Nanobody design against the type III secretion regulator GrlR from Bosea

The nanobody covers a patch of β-strands and neighboring loop residues on GrlR, a type III secretion system negative regulator from an unclassified Bosea. The surface mixes acidic, nonpolar and basic side chains. All structures and outcomes here are computed rather than measured, so even plausible effects on binding remain predictions.

Target sequence: MSVQAGTYRASFMTPLGAGTGVIVIQEGKARGGDSAMMYVGTYEEDDSSISAILTVTRHSNTPGIQSVFGVDNITAQFRGQVNGSLIELRGSSPQAPGIEMRATLTRLAD

Starting nanobody: QVQLVEYGGGSVQAGGYLRLSCVASGSILDILFMGWYRQAPGKERELVASIFRKGSTIYADSVKGRFTISRDNAKNTVYLQMNSLKPEDTAVYYCAADNERDDFRWYWGQGTQVTVSS

Modelled complex:
Amino acid sequence: MSVQAGTYRASFMTPLGAGTGVIVIQEGKARGGDSAMMYVGTYEEDDSSISAILTVTRHSNTPGIQSVFGVDNITAQFRGQVNGSLIELRGSSPQAPGIEMRATLTRLAD
Amino acid sequence: QVQLVEYGGGSVQAGGYLRLSCVASGSILDILFMGWYRQAPGKERELVASIFRKGSTIYADSVKGRFTISRDNAKNTVYLQMNSLKPEDTAVYYCAADNERDDFRWYWGQGTQVTVSS
Repeated sequence: MSVQAGTYRASFMTPLGAGTGVIVIQEGKARGGDSAMMYVGTYEEDDSSISAILTVTRHSNTPGIQSVFGVDNITAQFRGQVNGSLIELRGSSPQAPGIEMRATLTRLAD
Repeated sequence: QVQLVEYGGGSVQAGGYLRLSCVASGSILDILFMGWYRQAPGKERELVASIFRKGSTIYADSVKGRFTISRDNAKNTVYLQMNSLKPEDTAVYYCAADNERDDFRWYWGQGTQVTVSS
């Protein structure tokens, strides 16, 4: 079962907070962002499994908005499962040790 | 459960090259990513390059076009070819791996020093 290319809503949470964003997934590449952060990365899939590496970089200085990893420039690794238009992910980064992200991607459009 | 050992570090002049290798022992068949991070004195550890199980790669912007990551699954080894080295590449280079069966238990080597003299 392969991941469907398209535009996804990303809902994510760590112990430091939660957020939502938009990410486009196509041909092993991921691109997206939210109100403060840009996401750029690569993914692979194997049957219903997916793995990804994303670099998350601040694109806007908005007072009071902080990365849910606690740092503004971070590379995080994700793994999870694809179920049709839904992708469930868990992620972490050696740049934010002890912080695990849970994320759900829901397909919105092609 | 997975042990990683780095080889190939050393000192070179700017413009030179080095090839690092990382040999894994243990249960490497379930490794989702293997790759290289580096840490310069006084700086945080940063991604250099990583390679996925099926061969997709990702590179830090600072090394694109100069470094190439590859893997040899039969030898449980990941390589980093480092060309056109700059003094800014001076760091301890660490091999890292993420095992699919372990819940975000990252495996790290002990590191190998790369020093680039201007």

Numbering runs sequentially along each chain, without an antibody scheme. At the start, the binder's CDR2 lies against target Glu44 and Ile53, CDR1 touches target Ser51 and Gln77, and CDR3 meets target Arg79 and Arg90. Framework residues reach target Pro94. Each round builds on the best design so far and is compared with it.

Round 1. With threonine in place of binder Phe33 and asparagine in place of Lys54, the predicted effect is much weaker binding. Phe33 rests on target Ser51, Ala52, Ile53 and Gln77, while Lys54 lies along target Glu44 and pairs with Asp46. The variant has no reliable docked position. Either shorter side chain could be responsible, and neither is kept.

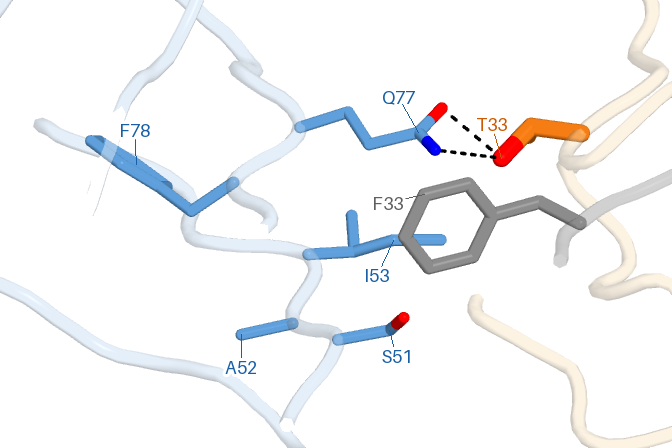
Threonine in place of binder Phe33 near target Ser51, Ile53 and Gln77, with the old side chain gray, the new one orange and target residues blue. Here and below, any dashes link polar atoms that lie close in one sampled model; the text follows the consensus of the predictions, so the two can differ.

Round 2. For the variant with glutamate in place of binder Asp102, predicted affinity stays about level. Both residues make a backbone hydrogen bond with target Arg79, so the extra side-chain length probably matters little. Asp102 stays.

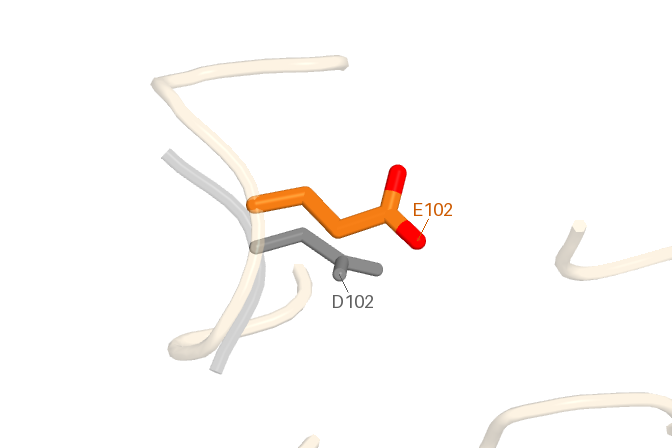
Glutamate in place of binder Asp102, with no target residue close enough to draw.

Round 3. With aspartate in place of binder Ser56 and leucine in place of Arg105, the modelled grip loosens. Ser56 hydrogen-bonds to target Glu44, whereas Arg105 has no consistent contact. The variant cannot be placed with confidence. Repulsion between aspartate and Glu44 is a plausible cause, though the mutations are not tested separately. Both are dropped.

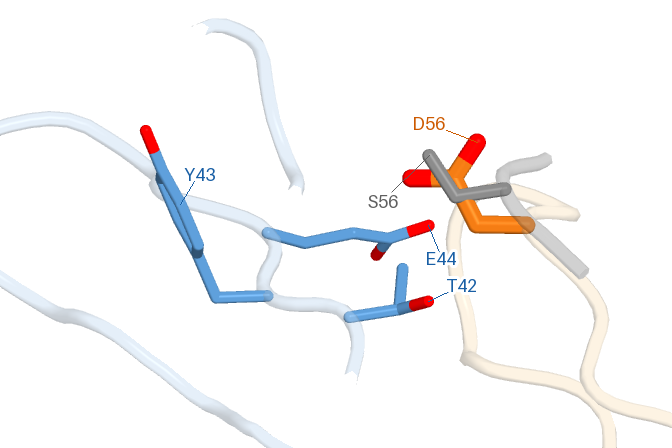
Aspartate in place of binder Ser56, beside target Thr42, Tyr43 and Glu44.

Round 4. With threonine in place of binder Arg53 and leucine in place of Gly55, binding is expected to get much weaker. Arg53 only grazes target Glu44, while Gly55 bonds to it through the backbone. No dependable binding arrangement emerges. Glycine allows backbone angles that leucine resists, so the loop may distort, but the threonine could also contribute. Neither is retained.

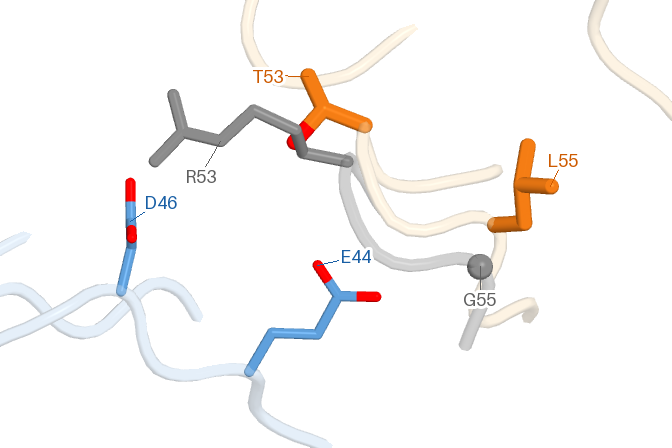
Threonine in place of binder Arg53 and leucine in place of Gly55, near target Glu44 and Asp46.

Round 5. With alanine in place of binder Lys54, computed affinity falls. The lysine packs against target Glu44 and Asp46, hydrogen-bonds to the Glu45 backbone and forms a salt bridge with Asp46. With alanine, the nanobody's placement becomes uncertain. A methyl group probably offers too little reach and no polar partner for this acidic stretch. Lys54 stays.

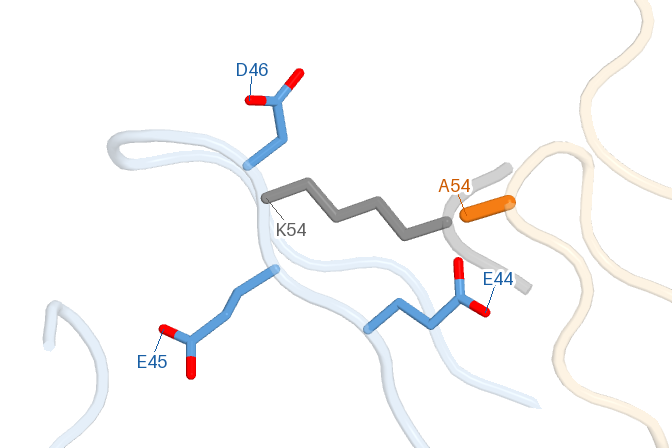
Alanine in place of binder Lys54, beside target Glu44, Glu45 and Asp46.

Round 6. With histidine in place of binder Thr57, the predicted grip loosens. Threonine only brushes target Thr42, yet the variant has no trustworthy docked position. The contacts do not explain this, although a bulky ring might disturb CDR2 itself. The starting design remains the best so far.

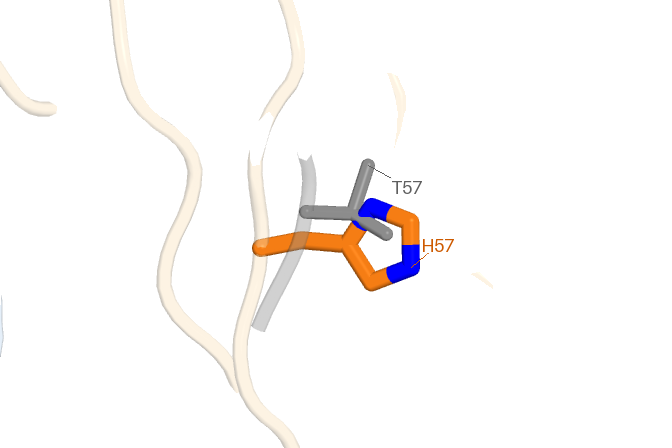
Histidine in place of binder Thr57, with no target residue within drawing range.

Round 7. With leucine in place of binder Phe52, the predicted effect is much stronger binding. Leucine keeps the ring's packing on target Tyr43, Glu44, Ser51, Ala52 and Ile53, though not Thr42. Binder Ser56 now reaches target Thr42, binder Ser50 meets target Ile53, and binder Tyr37 meets target Gln95. Binder Phe33 leaves target Ala52, and binder Lys54 loses its salt bridge. The smaller nonpolar side chain may let the surfaces settle together better. Leu52 is carried forward.

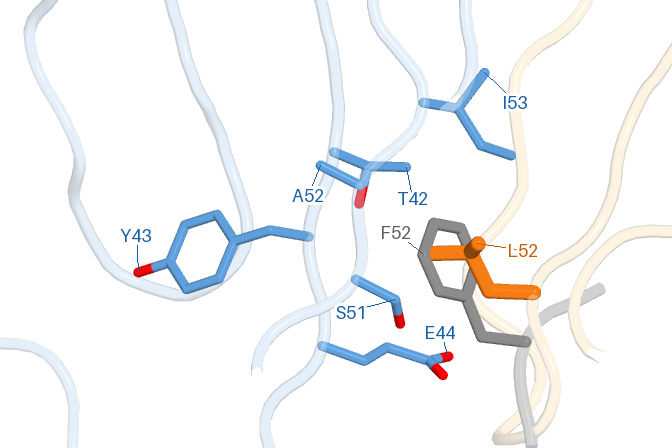
Leucine in place of binder Phe52, against target Thr42 to Glu44 and Ser51 to Ile53.

Round 8. For the variant with alanine in place of binder Thr57, predicted affinity rises. Both residues make only glancing contact with target Thr42, but binder Arg53 gains a backbone hydrogen bond with target Glu44. Taken with the histidine result, this suggests that a small side chain helps CDR2 adopt a suitable shape. Ala57 joins Leu52 in the best design so far.

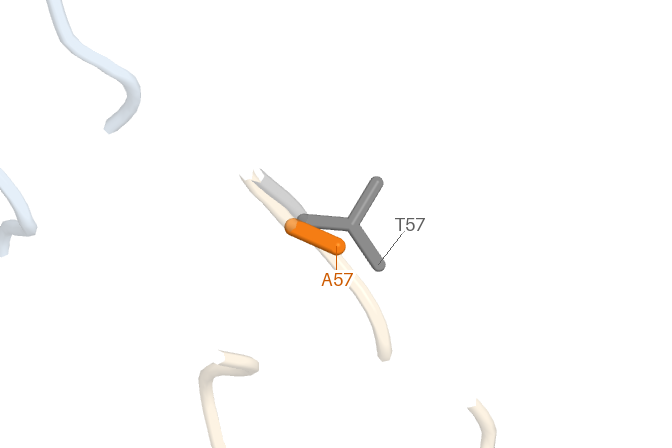
Alanine in place of binder Thr57, with no target residue near enough to show.

Round 9. With tryptophan in place of binder Phe104 and methionine in place of Trp106, the modelled grip loosens. Phe104 covers target Arg79, Arg90, Gly91 and Ser92, of which tryptophan keeps only Arg79. Methionine gives up Trp106's packing on target Gln77 and hydrogen bond to Ser92, and merely skims Pro94. The salt bridge between binder Asp98 and target Arg79 also goes. The larger ring at 104 may fit poorly, but neither mutation is isolated. Both are discarded.

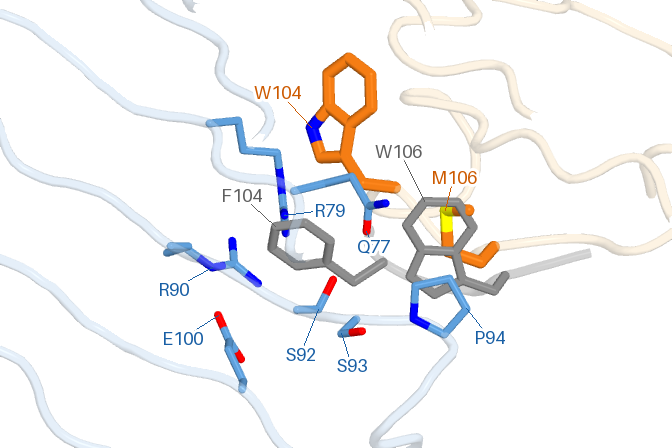
Tryptophan in place of binder Phe104 and methionine in place of Trp106, near target Arg79, Arg90, Ser92 and Pro94.

Round 10. With glutamate in place of binder Arg53, binding is expected to be neither appreciably stronger nor weaker. The backbone hydrogen bond with target Glu44 survives the charge reversal, suggesting that the side chain contributes little. Binder Ile58 gains contact with target Gly41, while binder Glu100 loses its backbone bond with target Arg79. Arg53 stays.

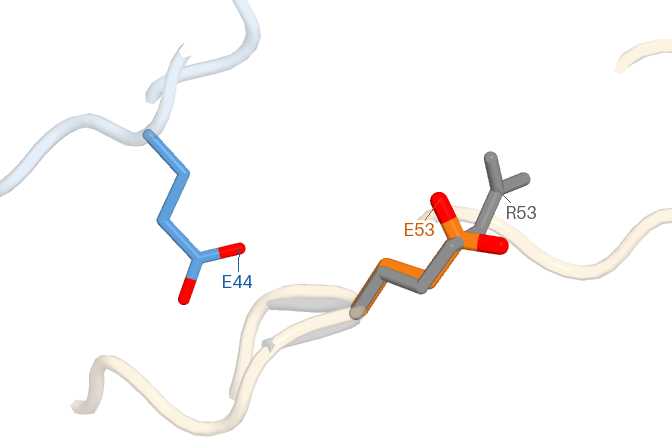
Glutamate in place of binder Arg53, next to target Glu44.

Round 11. With proline in place of binder Ile58, computed affinity falls sharply. Proline still touches target Ile53 but leaves Thr42, as do binder Leu52 and Ser56. New packing between binder Glu100 and target Arg79 does not compensate. Proline restricts the backbone and lacks an amide hydrogen, so it probably distorts this end of CDR2. It is not kept.

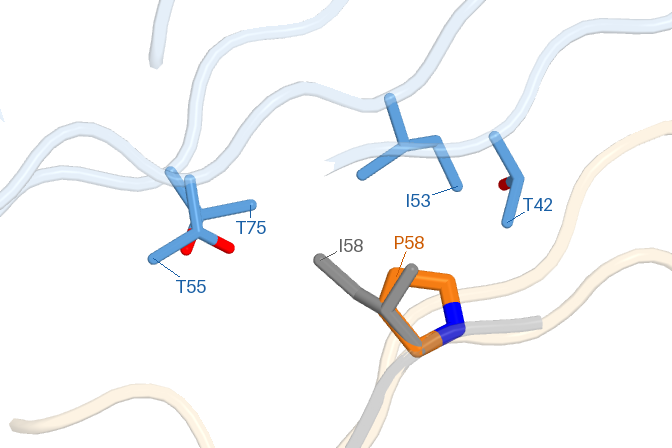
Proline in place of binder Ile58, near target Thr42, Ile53, Thr55 and Thr75.

Round 12. With phenylalanine in place of binder Ser50, the predicted grip is essentially unchanged. The ring keeps serine's contact with target Ile53 and adds Gln77, while binder Glu100 loses its backbone bond with target Arg79. There appears to be room for bulk here, but no net reward. Ser50 stays.

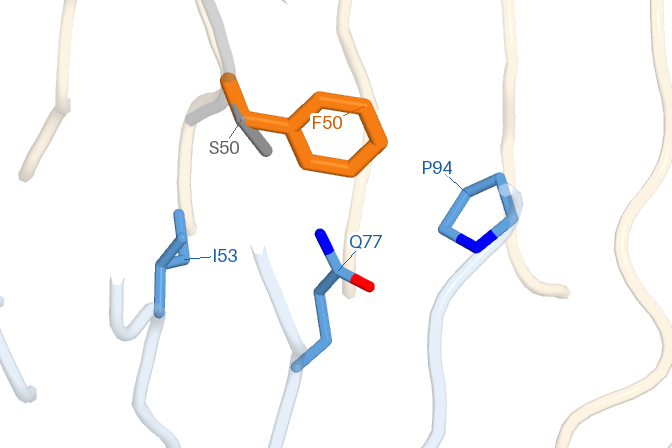
Phenylalanine in place of binder Ser50, near target Ile53, Gln77 and Pro94.

Round 13. With aspartate in place of binder Leu52, the predicted effect is much weaker binding. Leucine spans target Thr42 to Glu44 and Ser51 to Ile53, whereas the variant finds no convincing position. A carboxylate is probably costly to bury there, especially beside the negative charge of target Glu44. Leu52 is retained.

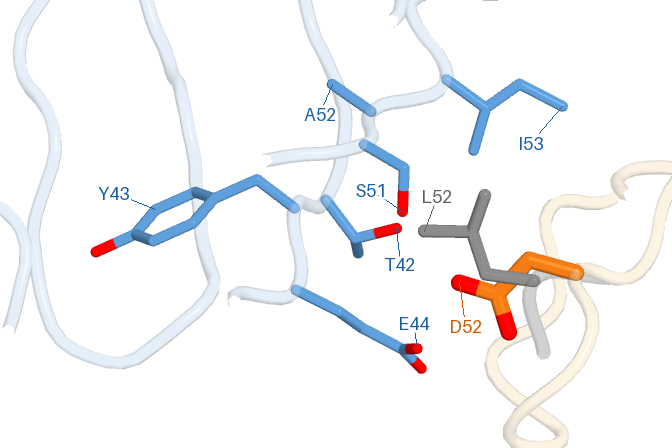
Aspartate in place of binder Leu52, among target Thr42 to Glu44 and Ser51 to Ile53.

Round 14. With valine in place of binder Ile58, predicted affinity stays roughly level. Valine packs on target Ile53 but no longer reaches Thr42. That contact therefore seems dispensable, which supports a backbone explanation for the proline result. Ile58 stays.

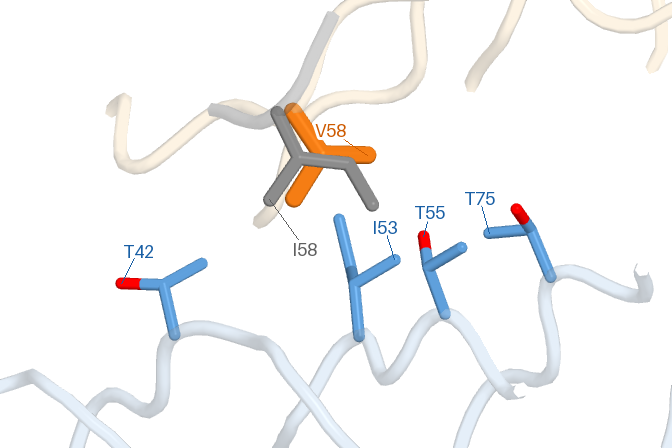
Valine in place of binder Ile58, near target Thr42, Ile53, Thr55 and Thr75.

Round 15. With arginine in place of binder Lys54 and threonine in place of Ala57, the modelled grip loosens. Arginine keeps lysine's contacts with target Glu44 and Glu45 and restores the salt bridge to Asp46, while threonine still only grazes target Thr42. These contacts do not account for the decline. Undoing round 8 may be the cause, though arginine is never tested alone. Neither mutation is kept.

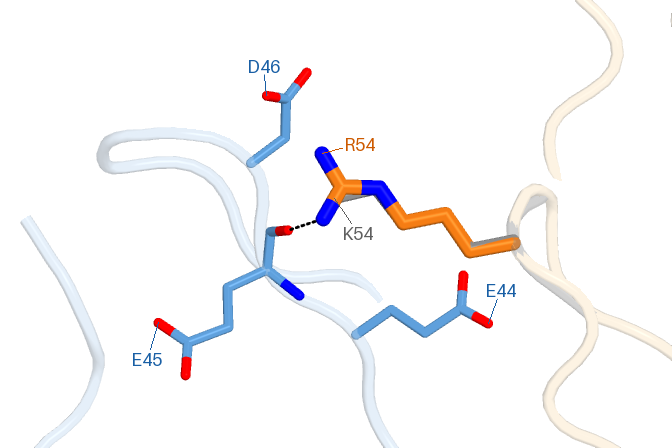
Arginine in place of binder Lys54, beside target Glu44, Glu45 and Asp46.

Round 16. With proline in place of binder Asp103 and threonine in place of Trp106, binding is expected to get stronger. Proline gives up the salt bridge to target Arg90 and only brushes Arg79. Threonine keeps the packing on target Pro94 but loses Gln77 and Ser92. Meanwhile binder Glu100 trades its backbone bond with target Arg79 for a salt bridge, and binder Ile58 reaches target Gly41. A stiffer, repositioned CDR3 could explain the gain, but neither mutation can be credited alone. Both are carried forward.

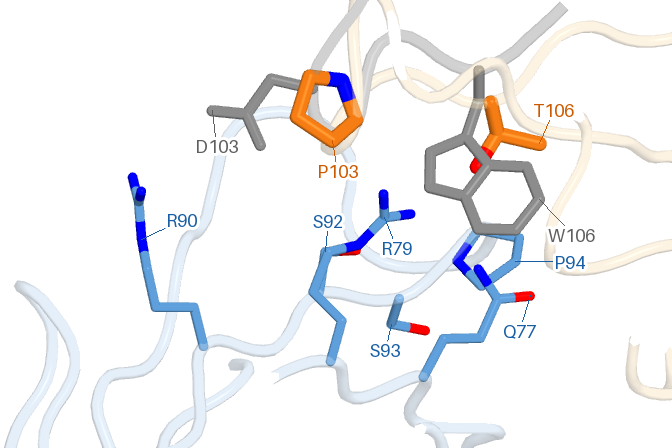
Proline in place of binder Asp103 and threonine in place of Trp106, near target Arg79, Arg90, Ser92 and Pro94.

The best design overall carries Leu52, Ala57, Pro103 and Thr106. Its interface is modelled with confidence, and it is predicted to bind much more strongly than the starting nanobody.

Final nanobody: QVQLVEYGGGSVQAGGYLRLSCVASGSILDILFMGWYRQAPGKERELVASILRKGSAIYADSVKGRFTISRDNAKNTVYLQMNSLKPEDTAVYYCAADNERDPFRTYWGQGTQVTVSS

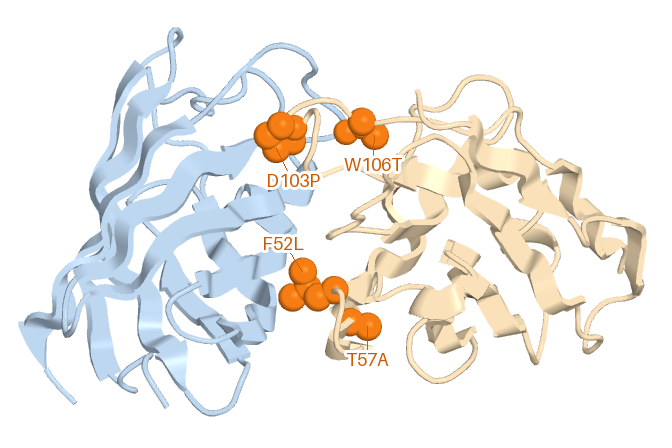
The final complex, with the target pale blue, the binder pale orange and side chains that differ from the start as orange spheres.

Against this target, the predictions favor a CDR2 that fits closely around target Glu44 and Ile53. Binder position 52 does best with a medium-sized nonpolar side chain, leucine, and position 57 with a small one, alanine. Position 58 accepts isoleucine or valine against target Ile53. The favored designs keep binder Lys54, Gly55 and Ser56 along target Glu44, while positions 50, 53 and 102 tolerate the substitutions tried.

Across the rest of the site, the best model sets acidic binder Asp98 and Glu100 against target Arg79, aromatic binder Phe33 on target Ile53 and Gln77, and binder Phe104 on target Arg90 to Ser92. Binder Tyr37, Thr106 and Trp108 cover target Pro94, and Thr106 is favored as a pair with Pro103. Salt bridges to target Asp46 and Arg90 appear optional.

The predictions argue against aspartate at binder position 52, alanine at 54, histidine at 57 and proline at 58. Threonine at 33, leucine at 55, aspartate at 56 and tryptophan at 104 also call for caution, although each is seen only alongside another mutation.